The surface this binder covers is a cluster of helices and connecting loops on a W2 domain-containing protein from Bilateria, mixing hydrophobic side chains with charged ones. The binder is a nanobody, and its three variable loops are CDR1, CDR2 and CDR3.

Target sequence: MTVLLKYITQESSSGFGSDEKALAEKETSLLKRYQPVLHAFLRDKSSLQLVAVYSLQMHFHALGFPRGHLLRWFVMLYDMEIVDEEAFLNWKEDVTDAYPGKGQALFQVNQWLTWLQEAESEEEDGDD

Starting nanobody: QVQLVESGGGLVQAGGSLRLSCTASGYTFTFIAVAWYRQAPGKERELVAAIYSRGRTNYADSVKGRFTISRDNTKNTVSLQMDSLKPEDTAVYYCNAFVFDRVLGELRDFWGQGTQVTVSS

Predicted complex (target, then binder):
């Protein structure tokens, strides 16, 4: 699982310098291509989803947290139902994190996570 | 440059229906939350309906059961189906979108220019 996500992030980043539109389109295309496999491994498995979030943190730490890139992946993974709110919030609140870059990651994504926590966490019971 | 384009307003008789659409033109966006507001002359703008990421919806009490908000992410379009319209639904309807601009990597908030809905008795 972590290997697949690492492959997708590395493949999407290769060869693209400053063209953010082409990069974003490549990222979307690769995630859509692998979405069924990612769903098979990660859907409804919040501990594995948490591992995926940390894999992204480490990946973008190695790249120096380019502006908006980690956030783009968080938004895409949530929108595509690959990573759920619980996993992102567990990641945010994990104070024992031993992996590098948590502070820079939080700085980039905190506005979106705050929205997610406040707007989505009020979800009611199932449909009535 | 990003623009929200509303369409579908107009004049309708009481008991009739209209379907409003709000489309983001421009670059690749992910809708995070989209809402319809309305403002009648001399009144404050009020929330009518909202749709959030993954499809949760919220409605003003005055429109529950009559209005339905829906989203098509593949077309960056949010629609408001308005059934059983009443004269008190007469207002300018505004689309508001909270989006993620995937190219710029930024959260952004946009308002449409509004579309008139007039319900005659």
């Amino acid at each position: 699982m972590t290997v697949l996500l690492k492959y997708i992030t590395q493949e999407s980043s290769s060869g693209f310098g400053s063209d953010e539109k082409a990069l974003a389109e490549k990222e979307t295309s690769l995630l859509k291509r692998y979405q069924p496999v990612l769903h098979a491994f990660l859907r409804d498995k919040s501990s594995l989803q948490l591992v995926a979030v940390y894999s992204l943190q480490m990946h973008f730490h190695a790249l120096g947290f380019p502006r908006g890139h980690l956030l783009r992946w968080f938004v895409m993974l949530y929108d595509m139902e690959i990573v759920d709110e619980e996993a992102f919030l567990n990641w945010k609140e994990d104070v024992t994190d031993a992996y590098p870059g948590k502070g820079q990651a939080l700085f980039q994504v905190n506005q979106w996570l705050t929205w997610l926590q406040e707007a989505e966490s009020e979800e009611e019971d199932g449909d009535d | 440059q990003v623009q929200l384009v509303e369409s579908g307003g107009g004049l309708v008789q009481a008991g009739g229906s209209l379907r409003l659409s709000c489309t983001a033109s421009g670059y690749t966006f992910t809708f995070i939350a989209v809402a319809w507001y309305r403002q009648a002359p001399g009144k404050e703008r009020e929330l009518v309906a909202a749709i959030y990421s993954r499809g949760r919806t919220n409605y003003a009490d005055s429109v529950k059961g009559r209005f339905t908000i829906s989203r098509d992410n593949t077309k960056n379009t949010v629609s408001l189906q308005m059934d059983s319209l009443k004269p008190e639904d007469t207002a300018v309807y505004y689309c508001n979108a909270f989006v993620f601009d995937r190219v710029l990597g930024e959260l952004r908030d946009f308002w449409g220019q509004g579309t008139q809905v007039t319900v005659s008795s």

Numbering is sequential along each chain and follows no antibody scheme. All structures and binding changes here are computed, not measured. Each round makes substitutions in the reference, the best nanobody so far, and is judged against it.

## Round 1

I'd call Gly105→Asp a predicted loser for binding the target. This CDR3 glycine only grazes the target's Gly68 and Leu71, yet the aspartate variant has no reliable pose. The loop may need glycine's small size or backbone freedom.

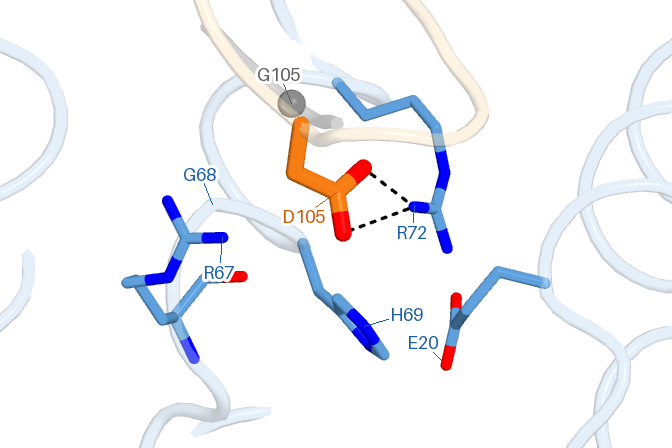
Gly105→Asp near the target's Arg67, Gly68 and Arg72, with the old side chain gray, the new one orange and target residues blue. In every panel, a dashed line is a polar contact in that particular model; the text counts only contacts that most of the models share.

## Round 2

For binding to the target, Tyr52→Phe/Gly105→Asn is predicted to be harmful. Tyr52 in CDR2, which brushes the target's Trp115, loses its hydroxyl, and no dependable complex emerges. Either substitution could be responsible, though replacing Gly105 again coincides with a loss.

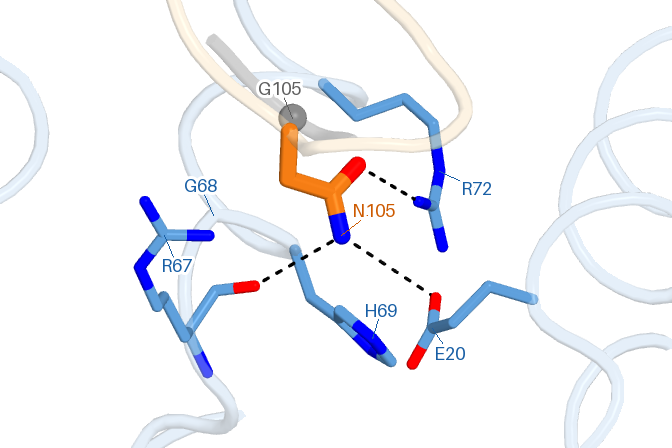
Gly105→Asn with the target's Arg67, Gly68 and Arg72.

## Round 3

The predicted binding verdict on Val103→Leu/Glu106→Asp: greatly worsened. In CDR3, Val103 rests against the target's Lys21 and Glu106 forms a salt bridge with its Arg67. The variant cannot be placed with confidence. Both substitutions look conservative, but one lengthens a side chain and the other shortens a charge's reach.

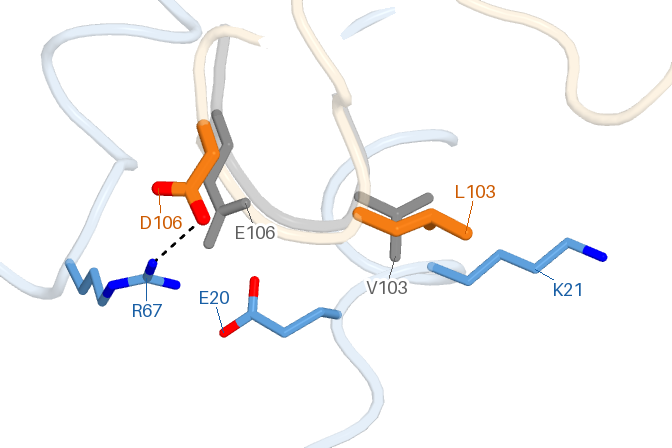
Val103→Leu/Glu106→Asp with the target's Glu20, Lys21 and Arg67.

## Round 4

The Glu106→Met variant shows poorer predicted binding. Methionine has roughly glutamate's length but no charge to pair with the target's Arg67, and the pose becomes uncertain. That pairing plausibly helps this reference.

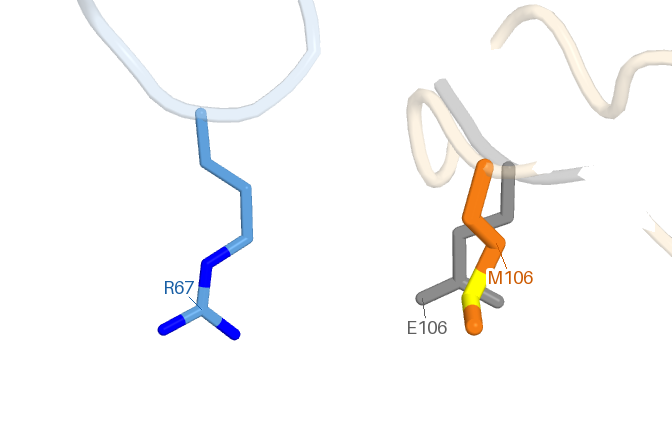
Glu106→Met beside the target's Arg67.

## Round 5

The binder bearing Phe100→Ser/Arg102→Leu is expected to stick worse than the reference. In CDR3, Phe100 covers the target's Leu71, Arg72 and Val75, while Arg102 touches Arg72 and hydrogen-bonds to it through the backbone. No convincing pose remains. Serine probably leaves the greasy patch uncovered, although the two effects cannot be separated.

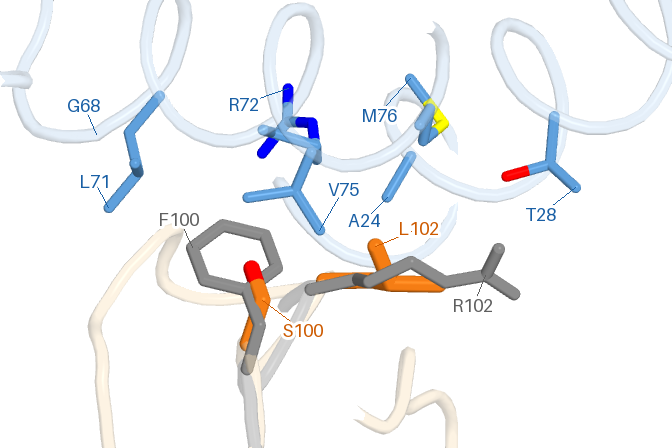
Phe100→Ser/Arg102→Leu with the target's Thr28, Leu71, Arg72 and Val75.

## Round 6

With Arg54→Tyr, the binder is expected to bind far less tightly. This CDR2 arginine hydrogen-bonds to the target's backbone at Tyr78 and Val83, lies against Tyr78 and Glu81, and forms a salt bridge with Asp84. Tyrosine offers neither the charge nor the multiple donors, which likely explains why no firm pose is found.

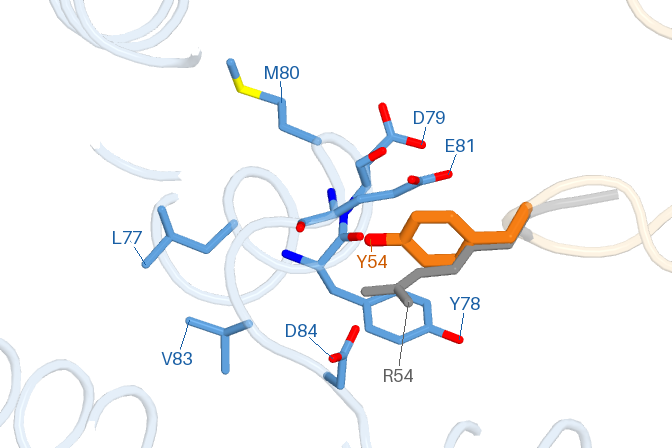
Arg54→Tyr, laid onto the earlier design's pose, with the target's Tyr78, Glu81, Val83 and Asp84.

## Round 7

I'd call Ile32→Leu a big predicted winner. Both isomers sit against the target's Trp115, while the binder's Arg56 gains a salt bridge and a hydrogen bond with the target's Glu120. Moving the branch point of this CDR1 side chain may seat the binder better, though the local contacts do not show how. This becomes the reference.

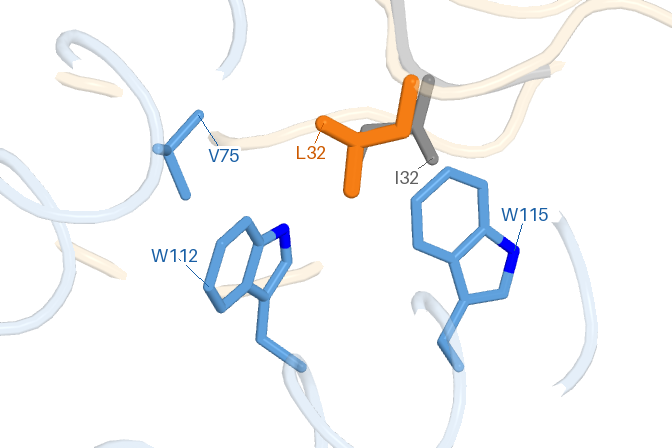
Ile32→Leu with the target's Val75, Trp112 and Trp115.

## Round 8

Leu32→Phe/Tyr52→Leu is predicted to be very harmful to binding. In the reference, both residues press on the target's Trp115, and Tyr52 also reaches Ala119. The variant has no trustworthy pose. Phenylalanine may crowd the tryptophan, or leucine may cover less than tyrosine does.

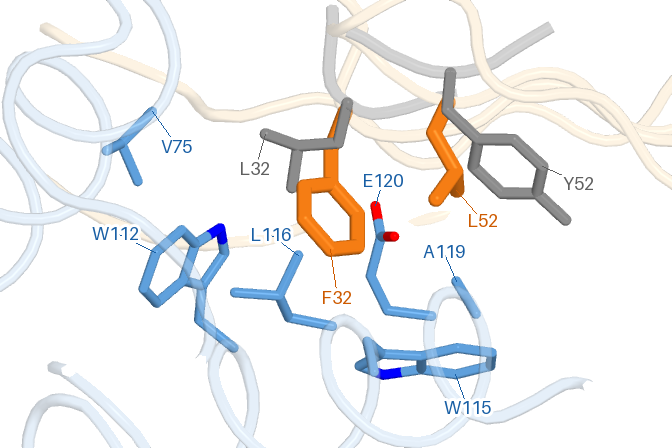
Leu32→Phe/Tyr52→Leu with the target's Trp112, Trp115 and Ala119.

## Round 9

The modelled binding verdict on Phe98→Tyr/Leu107→Trp: much worsened. In CDR3, Phe98 meets the target's Trp115, and Leu107 lies on its Gln111 and Trp112. The variant finds no reliable placement. Tryptophan adds much more bulk than a hydroxyl does, making it the likelier suspect.

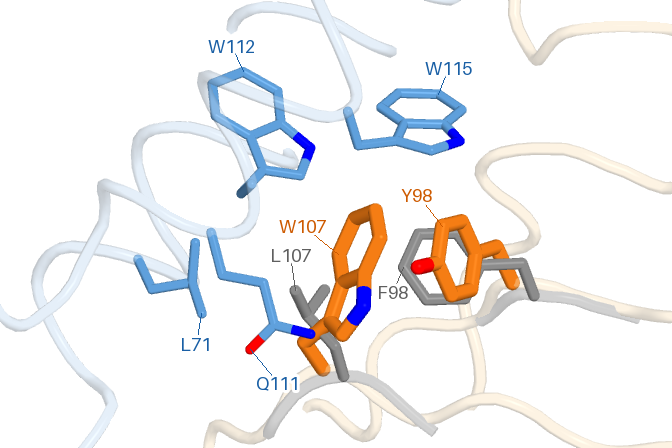
Phe98→Tyr/Leu107→Trp with the target's Gln111, Trp112 and Trp115.

## Round 10

The Thr30→Ile/Phe100→Leu variant shows better predicted binding. In CDR1, Ile30 keeps threonine's contacts with the target's Val75 and Asp79 and adds Met76, while Leu100 covers the same residues as phenylalanine. The binder's Val103 and Leu107 newly reach the target's Glu20 and Leu71, respectively, although Arg56 loses its hydrogen bond to Glu120. The aliphatic pair seems to suit this helix, and both substitutions carry forward.

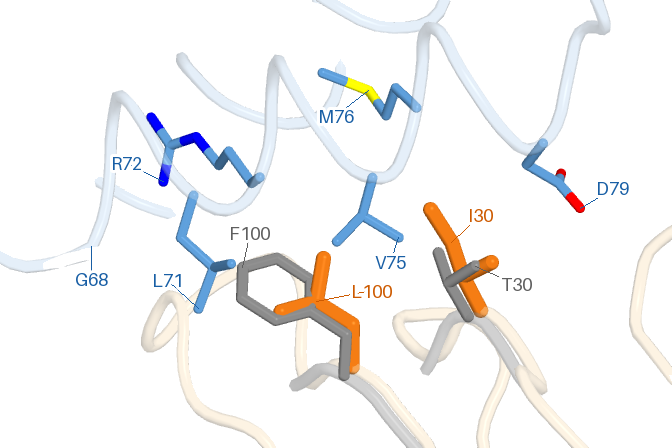
Thr30→Ile/Phe100→Leu with the target's Leu71, Val75, Met76 and Asp79.

## Round 11

The binder bearing Ile30→Val/Leu100→Asp/Val103→Ala is predicted to stick far worse than the reference. Two side chains shrink, Asp100 brings a charge to the target's Leu71 and Val75, and no credible pose results. Burying that charge is probably costly, but lost packing may contribute too.

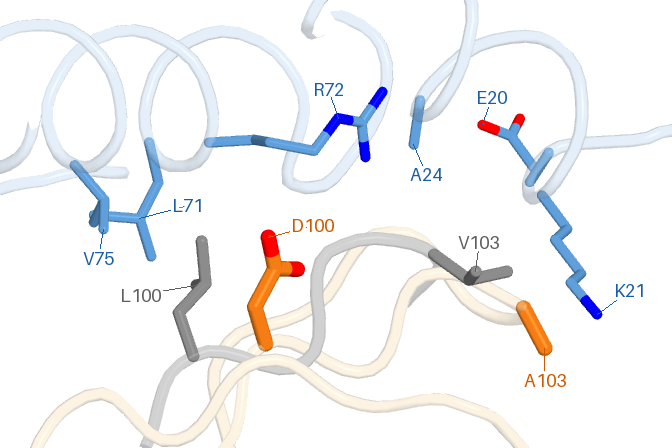
Leu100→Asp and Val103→Ala with the target's Glu20, Lys21, Leu71 and Val75.

## Round 12

With Arg54→Asn/Glu106→Ala, the binder is expected to bind much less tightly. The charges that pair with the target's Asp84 and Arg67 both disappear, and the complex is left unresolved. Asparagine can donate hydrogen bonds but probably lacks arginine's reach.

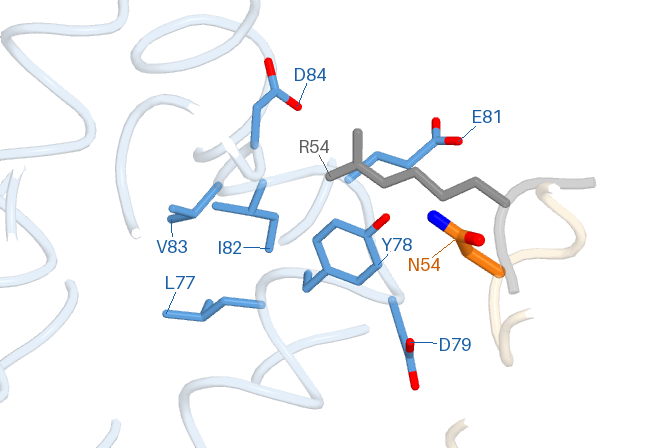
Arg54→Asn with the target's Tyr78, Glu81, Val83 and Asp84.

## Round 13

I'd call Val103→Arg/Leu107→Arg a heavy predicted loser. Val103 fits against the target's Glu20 and Lys21, and Leu107 against its Leu71, Gln111 and Trp112. The arginine variant settles into no clear pose, perhaps because long, charged side chains suit these compact packing sites poorly.

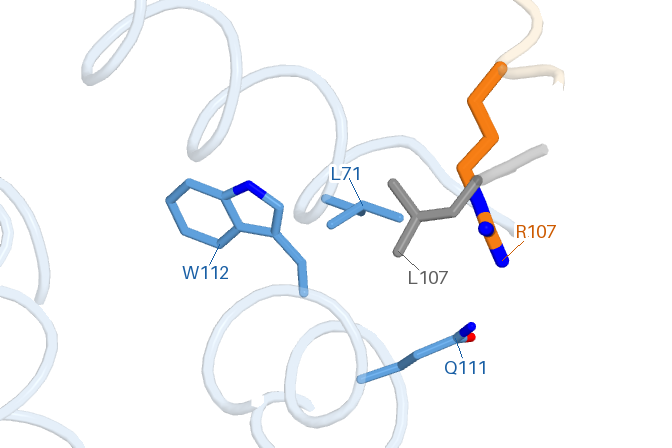
Leu107→Arg, laid onto the earlier design's pose, with the target's Leu71, Gln111 and Trp112.

## Round 14

For binding, Phe98→Asp/Leu100→Phe/Val103→Ser is computed to be very harmful. Asp98 scarcely reaches the target's Trp115, Ser103 keeps Lys21 but loses Glu20, and Phe100 retains leucine's partners. The binder's Tyr52 also slips off Trp115, and its Leu107 off Leu71. Uncovering the tryptophan is a plausible cause, though none of these substitutions is tested alone.

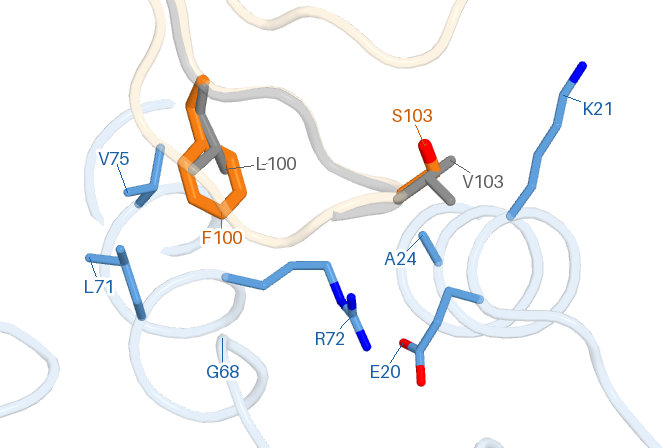
Leu100→Phe and Val103→Ser with the target's Glu20, Lys21, Leu71 and Val75.

## Round 15

The predicted binding verdict on Arg54→Leu/Gly105→Val/Leu107→Tyr: sharply worsened. Leucine cannot make arginine's polar bonds around the target's Asp84, valine constrains the loop, and tyrosine adds bulk beside the target's Trp112. Any of these could explain the absence of a dependable pose.

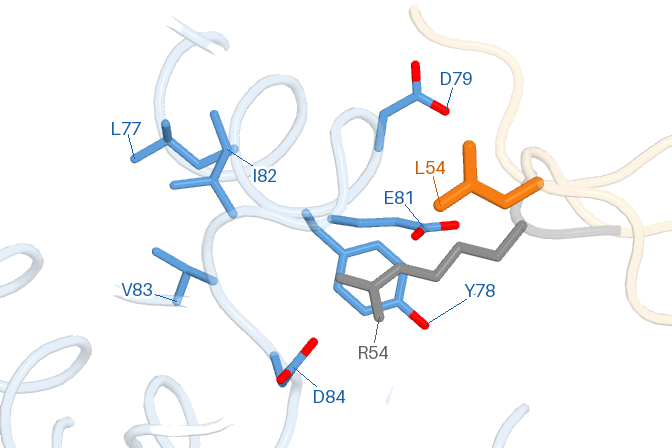
Arg54→Leu, laid onto the earlier design's pose, with the target's Tyr78, Val83 and Asp84.

## Round 16

The Thr28→Gly/Ala33→Ser/Phe98→Tyr variant shows better predicted binding. Tyr98 stays on the target's Trp115 and adds a hydrogen bond to Gln111. In CDR1, position 28 makes no lasting contact either way, and Ser33 touches Trp115 less than alanine does. The binder's Glu106 loses its salt bridge with Arg67, so that bridge appears dispensable here.

The new hydrogen bond may help, but the credit belongs to the trio, and all three carry forward. The result also strengthens the suspicion against Trp107 in round 9.

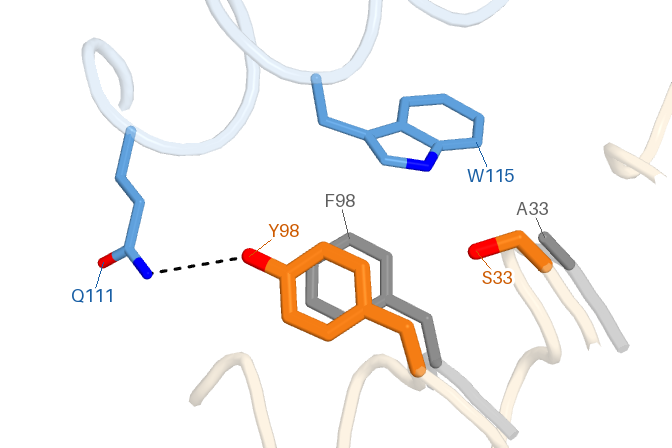
Ala33→Ser and Phe98→Tyr with the target's Gln111 and Trp115.

## Round 17

The binder bearing Arg102→Ser is expected to stick about as well as the reference. Serine gives up arginine's packing and hydrogen bond with the target's Thr28 but keeps the backbone bond to Arg72. Possibly in compensation, the binder's Ser33 hydrogen-bonds to Trp115 and its Glu106 regains Arg67. The reference keeps Arg102.

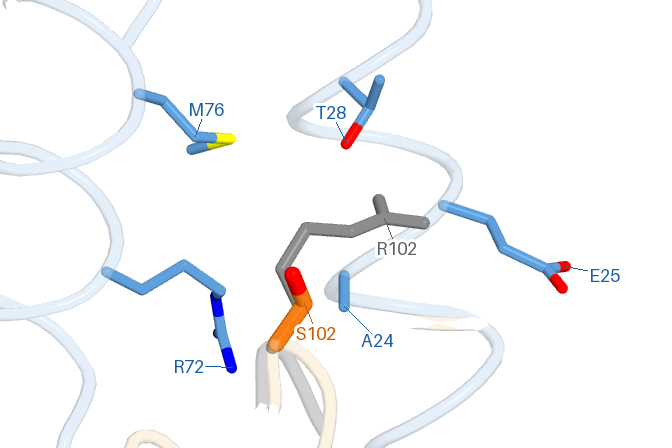
Arg102→Ser with the target's Glu25, Thr28 and Arg72.

## What the target wants

The best design is the one from round 16, carrying Thr28→Gly/Thr30→Ile/Ile32→Leu/Ala33→Ser/Phe98→Tyr/Phe100→Leu. Its interface is modelled with confidence, and its predicted binding is far better than the starting nanobody's.

Its sequence: QVQLVESGGGLVQAGGSLRLSCTASGYGFIFLSVAWYRQAPGKERELVAAIYSRGRTNYADSVKGRFTISRDNTKNTVSLQMDSLKPEDTAVYYCNAYVLDRVLGELRDFWGQGTQVTVSS

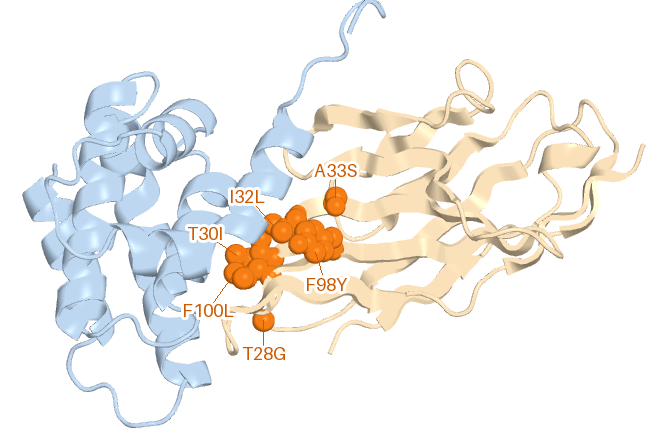
The whole final complex, with the target pale blue, the binder pale orange and side chains that differ from the start as orange spheres.

The predictions favor covering two hydrophobic patches. Around the target's Trp115, they favor leucine at binder position 32, the only gain traced to a single substitution, alongside aromatic rings at 52 and 98, where tyrosine can also bond to Gln111. Over the target's Leu71, Val75 and Met76, they favor aliphatic residues, Ile30 and Leu100. The binder's Val103 and Leu107 complete the packing with side chains of moderate size.

Among polar contacts, the predictions most clearly favor the binder's Arg54, which engages both the target's backbone and Asp84. Glu106 is worth keeping, although its salt bridge comes and goes, and position 102 accepts serine as well as arginine.

They disfavor replacing Arg54 or Gly105. On the weaker evidence of combined substitutions, they also argue against aspartate at 98, small polar or charged residues at 100, resizing Val103, and bulky or charged side chains at 107.